# Reading a minibinder's interface with a GntR-type domain

Our target is an HTH gntR-type domain-containing protein from unclassified Thermoplasmatales, and the sequence shown may be just one domain of it.

Target sequence: MQAGVFLKIEFNSDIPLYQQIRDQIVEAIADGTLKEGQIIPSARSMAKNLGINYHTVNKSYNILVLEGFISMNSKRQLLVMPASGAQLKRFLDDWSSVEISLINEAKAMGFEPEKIMEIFRKLVLTPKKS

Starting design, a 90-residue minibinder: QDFRSRVNQLYEEIYFDDDDDDDDDDDMDYLLAATELQQFLDAVEEGDEDEAKNKLKEMVKALGLSKRKPRFVRRLIDLARNTFYLYFGA

The two are predicted to dock like this:
Amino acid sequence: MQAGVFLKIEFNSDIPLYQQIRDQIVEAIADGTLKEGQIIPSARSMAKNLGINYHTVNKSYNILVLEGFISMNSKRQLLVMPASGAQLKRFLDDWSSVEISLINEAKAMGFEPEKIMEIFRKLVLTPKKS
Amino acid sequence: QDFRSRVNQLYEEIYFDDDDDDDDDDDMDYLLAATELQQFLDAVEEGDEDEAKNKLKEMVKALGLSKRKPRFVRRLIDLARNTFYLYFGA
């Protein structure tokens, strides 16, 4: 397997399998396990390794392509994409809208801006997963 | 809802409505089509009508030549053409 990514599927989770696959690939990109330009396994190879229907993996991969995390090259290899200017702008616009809504909710609950900043700082610096 | 999100939502409807699963190579065609669509949308968002037109022509040639999943390919090309017209049409 070229990716070096070990996905852990929770079959009895409320989270759909395709969402689990998508989220774990994004997490692997974020933590550097999957690097820009790295070739990831085909949807069929990944499905065989996970013991699941290849359409489930293909659904995840299609979403990852639409979101700009991976793409298929002319050799039909799936590549982890570098950030582009257009993709970054689009991401920031969407992300900012969600963050503004969450910030407004916190302010409405009485949180001071400094406390909100402290919470975000901890979340960014603490990789995740309690 | 921004323009790309609307187009990607329509693409997902086309993709998930397609019941053609009789060929083991189908996942590569879907991912290639998704990749081509994103490159076309990049040109549209940059406002480059000539480049978007060129990307649309390349998509039509590449996907039409495959002859696989003709219903999916037709619907995808129609989506791209309608997107081009809505954004640049006068």
């Amino acid at each position: 397997m070229q990716a070096g990514v070990f996905l852990k599927i929770e079959f009895n989770s409320d989270i759909p399998l395709y969402q689990q696959i998508r989220d774990q690939i994004v997490e692997a990109i974020a933590d550097g396990t999957l690097k820009e330009g790295q070739i990831i396994p085909s949807a069929r190879s990944m499905a065989k390794n996970l013991g699941i229907n290849y359409h489930t993996v293909n659904k995840s991969y299609n979403i990852l392509v639409l979101e700009g995390f991976i793409s298929m090259n002319s050799k039909r290899q799936l590549l982890v994409m570098p950030a582009s200017g257009a993709q970054l702008k689009r991401f920031l616009d969407d992300w900012s809208s969600v963050e503004i809504s969450l910030i407004n909710e916190a302010k409405a609950m009485g949180f001071e801006p400094e406390k909100i900043m402290e919470i975000f700082r901890k979340l960014v610096l603490t990789p995740k997963k309690s | 809802q921004d323009f790309r999100s609307r187009v990607n939502q329509l693409y997902e409807e086309i993709y998930f409505d397609d019941d053609d699963d009789d060929d083991d190579d189908d996942d590569m065609d879907y991912l290639l089509a998704a990749t081509e669509l994103q490159q076309f949308l990049d040109a549209v968002e940059e406002g480059d009508e000539d480049e978007a037109k060129n990307k649309l022509k390349e998509m039509v040639k590449a996907l039409g030549l495959s002859k696989r999943k003709p219903r999916f390919v037709r619907r995808l090309i129609d989506l791209a053409r309608n997107t081009f017209y809505l954004y640049f049409g006068a």

All structures and binding effects here are inferred by computation, and none has been measured.

The binder meets the target mainly through its first two helices. Helix 1 lays N8, Y11, E12, Y15 and F16 along the target helix that runs through N58, K59, N62 and L66, while the binder's R4 rests against the target's R90. From helix 2, the binder's L31 nestles among the target's Y61, N62, M72 and L78, and A34 and Q38 touch the target's V65. The same binder helix forms salt bridges from D24, D29 and E45 to the target's R44, R76 and R90, respectively.

Each variant carries one or more swaps in the binder and is compared with the working design, meaning the best one so far.

## 1. Y11N/D21Y

What happens if helix 1 gives up a tyrosine and the following loop gains one? Y11N/D21Y is predicted to bind more weakly.

The binder's Y11 hydrogen-bonds to the target's N62 and leans on L66, whereas its D21 only grazes the target's Y54. The variant has no reliable placement, so its new contacts are unknown. Asparagine lacks tyrosine's reach and broad ring, which makes Y11N a reasonable suspect, but the two swaps cannot be judged separately.

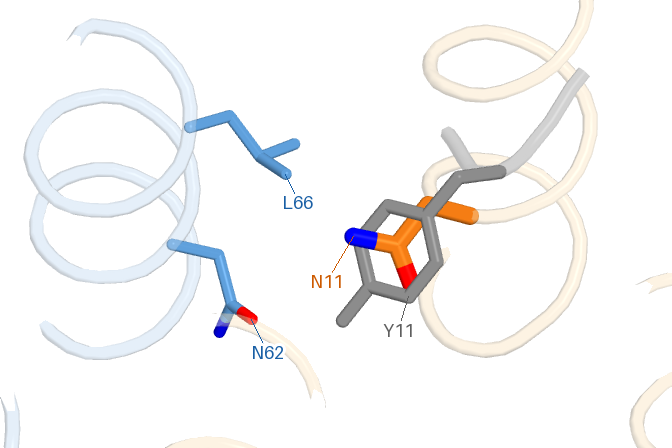
Y11N near the target's N62 and L66, with the old side chain in gray, the new one in orange and target residues in blue. Dashes in these pictures mark polar contacts in a single prediction; some don't hold up in repeat predictions, and the text doesn't count them.

## 2. A34D

How does helix 2 take an aspartate in place of an alanine? A34D is predicted to weaken binding.

The methyl group of the binder's A34 sits against the target's V65, and with aspartate there the complex becomes uncertain. A carboxylate pressed against valine would lose water without gaining a partner, so this spot probably suits a small nonpolar residue.

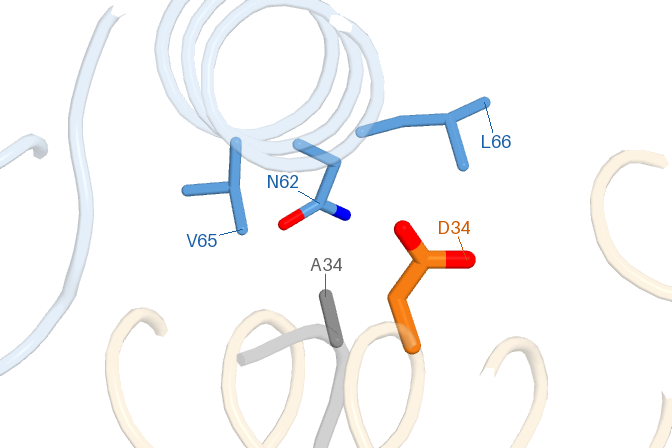
A34D with the target's N62, V65 and L66.

## 3. D27Q

Does the charge at position 27, early in helix 2, matter? D27Q is predicted to leave binding about the same.

Glutamine lies against the target's Y54 and N58 just as aspartate does, although the binder's Y15 loses its hydrogen bond to the target's N58. Either polar side chain seems able to serve. With nothing gained, the starting sequence remains the working design.

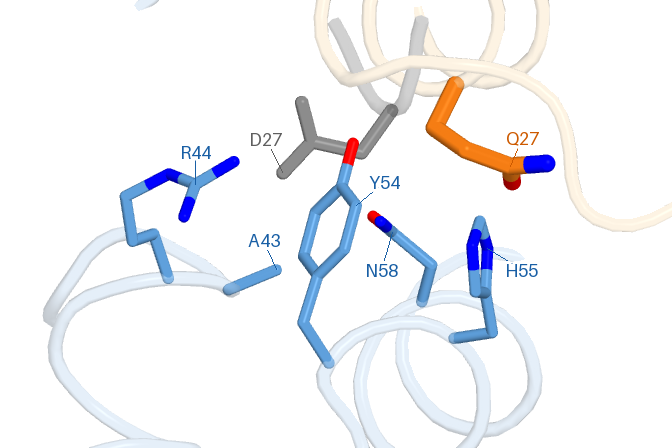
D27Q among the target's A43, R44, Y54, H55 and N58.

## 4. D29Q

What does the same swap do two residues along? D29Q is predicted to bind much more tightly, and it becomes the working design.

The binder's D29 forms a salt bridge with the target's R76, which glutamine merely brushes. Helix 1 changes its contacts as well. The binder's E12 leaves the target's L66 for a salt bridge with K59, and the binder's F16 extends onto the target's N62 and I63. Meanwhile the target's N62 loses its hydrogen bond with the binder's Y11 and its contact with Y15.

The gain may come from this reseating of helix 1. Glutamine also favors helices more than aspartate does and relieves a very acidic stretch, which could outweigh an exposed salt bridge.

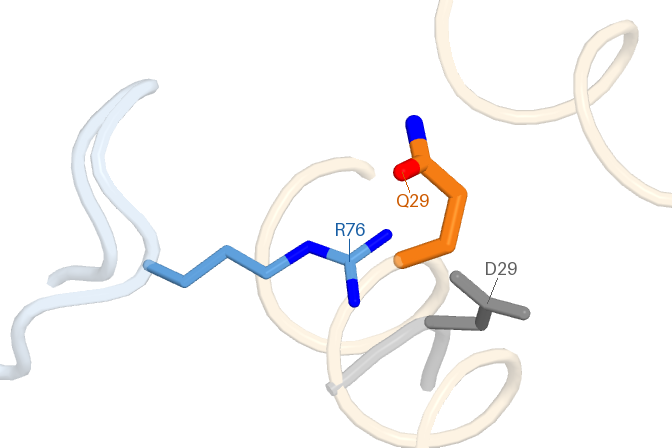
D29Q beside the target's R76.

## 5. Y30A

Can helix 2 do without the ring at position 30? Y30A is predicted to weaken binding greatly.

Tyrosine and alanine alike make only glancing contact with the target's N62, so direct contacts do not explain the loss. Helix 1, however, returns toward its starting arrangement. The binder's N8 and E12 lean on the target's L66 again and Y11 regains its hydrogen bond, while E12 gives up the target's K59 and F16 leaves the target's N62 and I63. The ring may help hold the binder's helices in position.

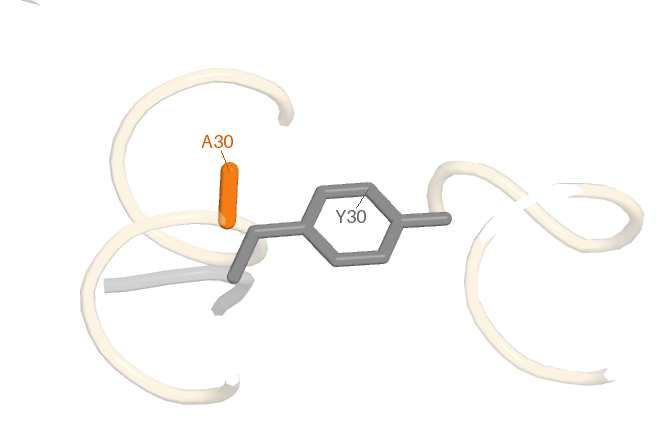
Y30A, with no target residue near enough to be drawn.

## 6. R4D

What if the charge near the start of helix 1 is reversed? For R4D, predicted binding is much weaker.

The binder's R4 lies against the target's R90, positive beside positive, so aspartate might seem a natural partner. Yet the variant cannot be placed on the target with confidence. Arginines can stack their flat ends despite their shared charge, and a short aspartate may be unable to replace that contact.

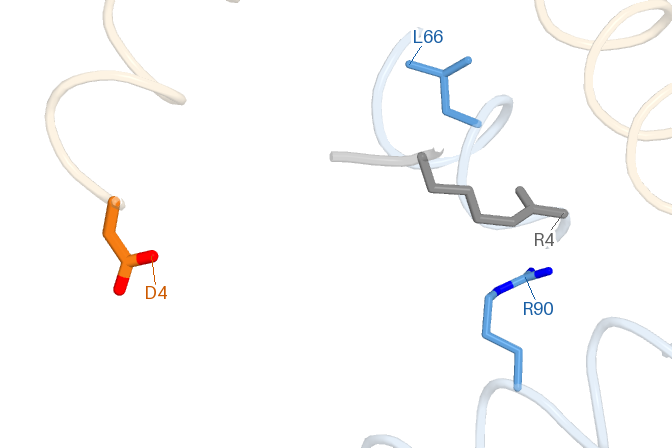
R4D near the target's L66 and R90, with the variant laid onto the earlier design's pose.

## 7. L31Y

How does an aromatic ring fare at position 31 of helix 2? L31Y is predicted to bind far more weakly.

In the working design, the binder's L31 fits among the target's Y61, N62 and M72. With tyrosine, no dependable binding arrangement emerges. The likely difficulty is fit, since a longer, rigid ring tipped with a hydroxyl asks for more room than leucine does.

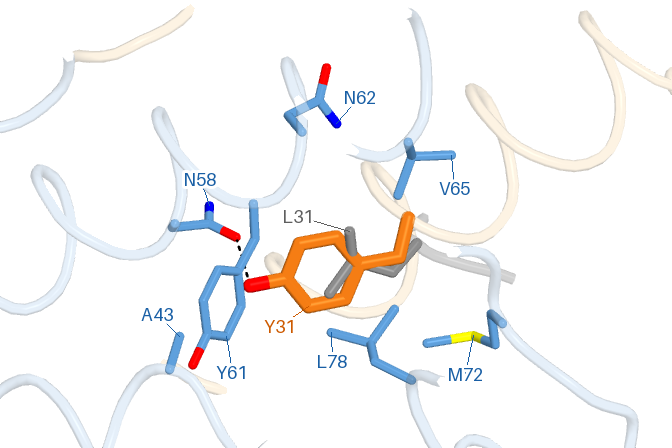
L31Y surrounded by the target's A43, N58, Y61, N62, V65, M72 and L78.

## 8. D2T

What comes of a threonine in the loop before helix 1? D2T is predicted to weaken binding sharply.

The binder's D2 has no lasting target contact in the working design, and threonine only skims the target's D94. Helix 1 shows the same exchange as with Y30A, regaining its starting contacts with the target's L66 and its hydrogen bond to N62, while E12 and F16 of the binder lose their newer ones. Aspartate often stabilizes the beginning of a helix, but threonine can too, so the cause is unclear.

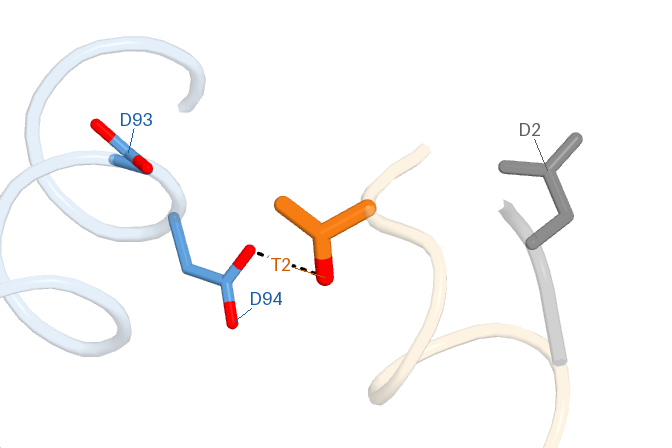
D2T near the target's D93 and D94, with the old binder laid onto the new pose.

## 9. V7S/L32K

Suppose helices 1 and 2 each trade a nonpolar residue for a polar one: what follows? Predicted binding is far weaker for V7S/L32K.

The binder's V7 lightly touches the target's L66, and its L32 rests on the target's M72. The variant's position on the target is too uncertain to read new contacts. Serine offers little nonpolar surface, and lysine would bring positive charge near the target's R76. Either swap, or both, could be responsible.

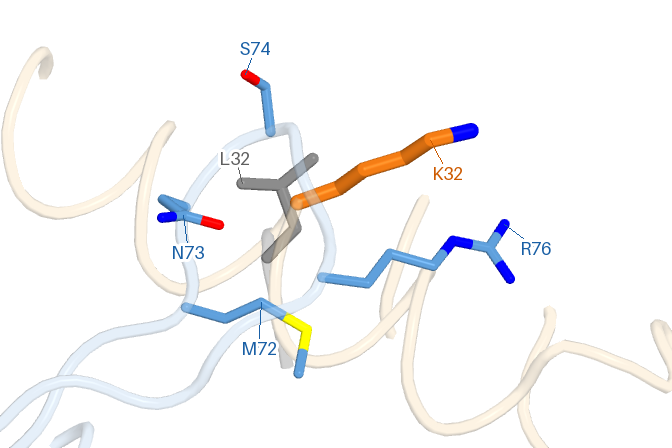
L32K near the target's M72, N73, S74 and R76, with the variant laid onto the earlier design's pose.

## 10. R4Q

What about a neutral side chain at position 4? R4Q is predicted to bind much more weakly.

Glutamine removes the like-charge pairing with the target's R90, but again no trustworthy complex results. Since both an acidic and a neutral replacement lose ground, arginine itself seems to contribute something, perhaps its reach or its stacking surface.

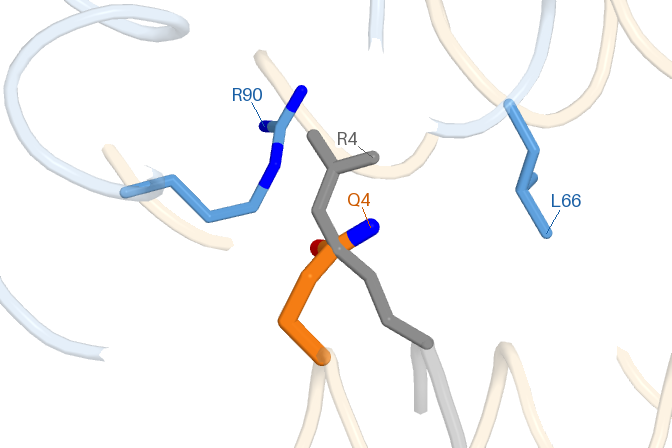
R4Q with the target's L66 and R90.

## 11. N8I

How does helix 1 respond to a nonpolar residue at position 8? N8I is predicted to strengthen binding, and it joins D29Q in the working design.

The binder's N8 has only a faint contact with the target's L66, and isoleucine makes no consistent contact at all. It is the neighboring V7 that now settles against that leucine. The benefit may be indirect, as isoleucine suits a helix better than asparagine and could steady this turn.

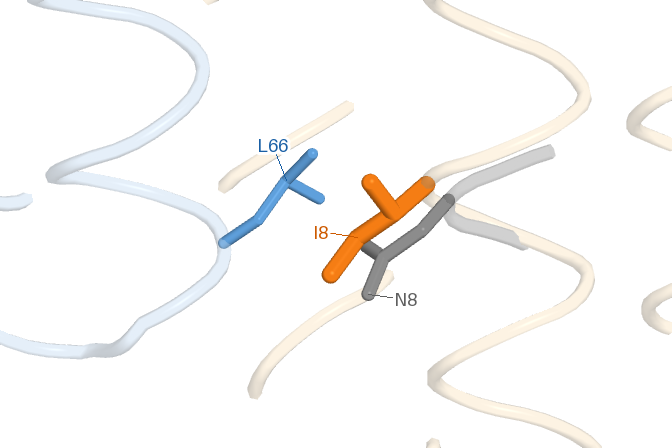
N8I beside the target's L66.

## 12. E12R

What does a charge reversal in the middle of helix 1 do? E12R is predicted to weaken binding severely.

The binder's E12 forms a salt bridge with the target's K59, and the arginine variant finds no well-defined placement. The swap probably turns attraction into repulsion. Although like charges are tolerated at position 4, this position appears to prefer the opposite charge.

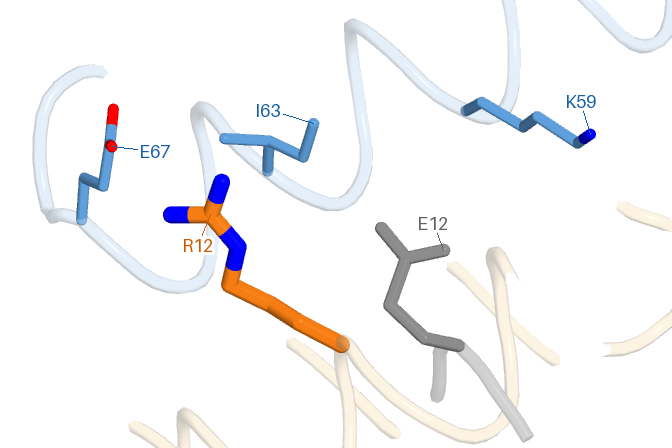
E12R with the target's K59, I63 and E67.

## 13. D24E/L41A

What if helix 2 gets a longer acid at 24 and a smaller side chain at 41? D24E/L41A is predicted to bind more tightly, and both swaps enter the working design.

The binder's E24 keeps the salt bridge to the target's R44 and also lies along that side chain, plausibly thanks to its extra methylene. Neither leucine nor alanine at 41 holds a target contact. Elsewhere, the binder's I8 reaches the target's L66, its D27 meets the target's N58, and its D25 gains a backbone hydrogen bond with the target's R76. D24E offers the more visible explanation, but L41A could act through the fold, so the credit stays with the pair.

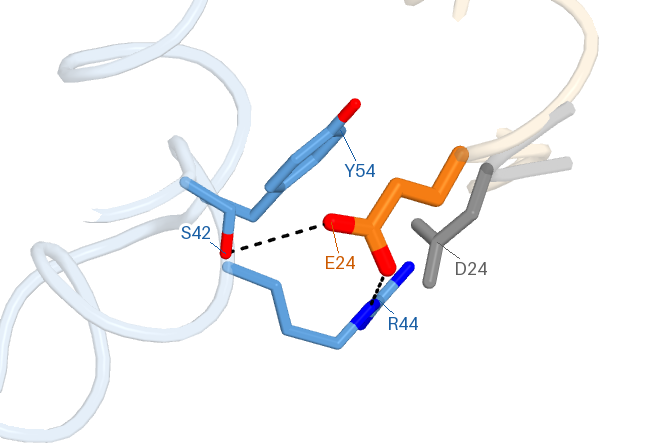
D24E with the target's S42, R44 and Y54.

## 14. M28E/Q38V

How does helix 2 fare with an acid at 28 and a valine at 38? M28E/Q38V is predicted to weaken binding.

The binder's E28 keeps methionine's contacts with the target's M72 and R76 and adds a salt bridge to the latter. At 38, glutamine spans the target's V65, L66 and G68, whereas valine reaches only L66. The binder's V7 and I8 also come away from the target's L66, and its D25 loses the backbone hydrogen bond with the target's R76. Lost packing may outweigh the new charge pair, though neither swap is tested alone.

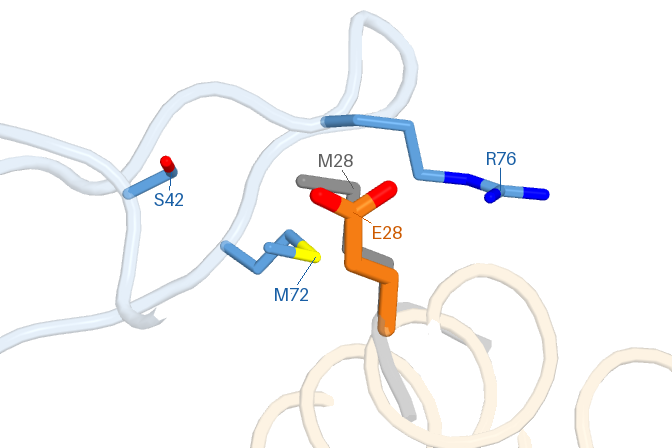
M28E with the target's S42, M72 and R76.

## 15. L86R

Does an arginine in helix 4 make a difference? With L86R, predicted binding is essentially unchanged.

Neither side chain at the binder's position 86 engages the target, which fits the neutral result. The working design keeps its leucine.

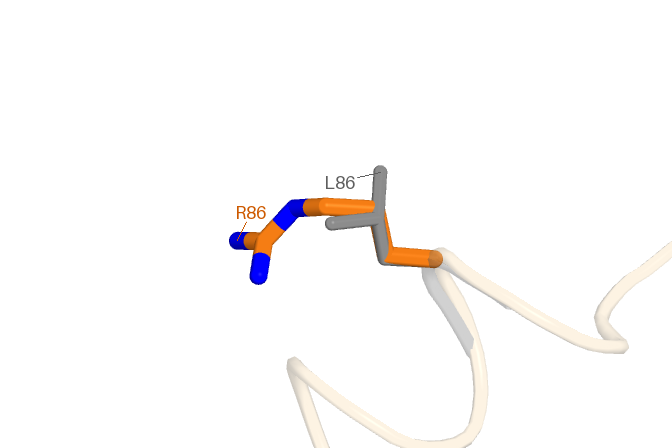
L86R, with no target residue close enough to appear.

## 16. F16K

What happens when lysine replaces phenylalanine at position 16 of helix 1? F16K is predicted to bind far more weakly.

The ring of the binder's F16 covers the target's K59, N62 and I63, while lysine finds no stable partner. The binder's E12 still touches the target's K59 and gains a hydrogen bond to the target's Y18, but its salt bridge is gone. Hydrogen bonds from the binder's D25 and Q29 to the target's R76 disappear too. Losing a broad nonpolar surface and adding positive charge beside a target lysine probably both contribute.

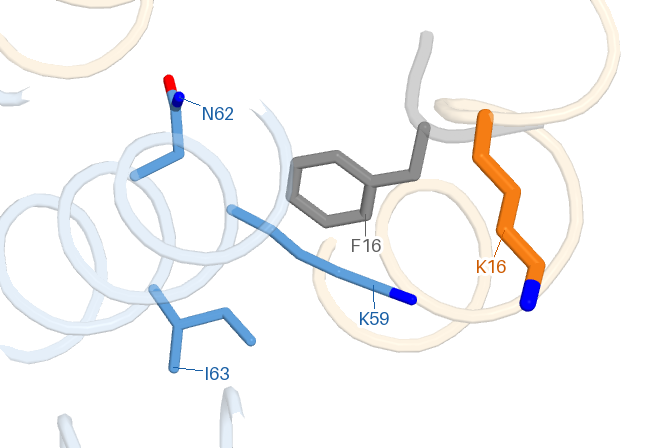
F16K with the target's K59, N62 and I63.

## What the predictions favor

The best design overall carries N8I/D24E/D29Q/L41A. It is predicted to bind much more tightly than the starting design, and its interface is modelled with confidence.

Final design: QDFRSRVIQLYEEIYFDDDDDDDEDDDMQYLLAATELQQFADAVEEGDEDEAKNKLKEMVKALGLSKRKPRFVRRLIDLARNTFYLYFGA

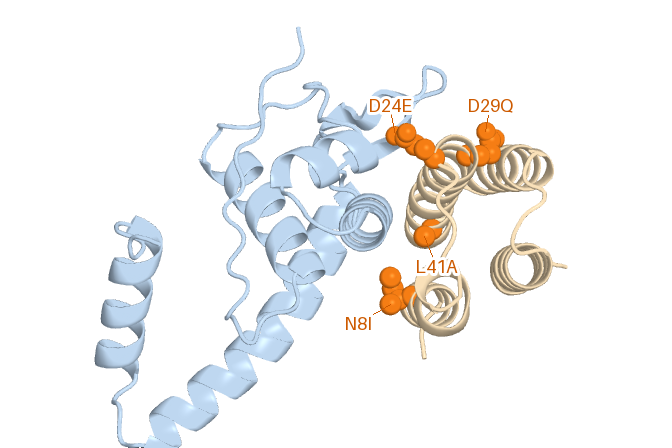
The whole final complex, with the target in pale blue, the binder in pale orange and side chains that differ from the start as orange spheres.

The predictions favor nonpolar cover over the target's surface from K59 to L66 and onto M72. That means an aromatic ring at binder position 16, leucine at 31 and a small nonpolar residue at 34, with isoleucine preferred to asparagine at 8. The binder's V7, Y11, M28, L32 and Q38 extend this cover, though they are changed only in paired swaps.

Around it, the target's basic residues meet binder acids: E12 for K59, D22 and E24 for R44, D25 for R76, and D42 and E45 for R90. Charge matching has limits, however. The predictions prefer neutral glutamine at binder position 29, where it ends up hydrogen-bonded to the target's R76, and arginine at 4 despite the like charge facing it.

They argue against positive charge at binder positions 12 and 16, an acid at 34 and tyrosine at 31. They also favor keeping the binder's D2 and Y30, which hardly meet the target but whose replacement comes with a rearranged helix 1 and much weaker predicted binding.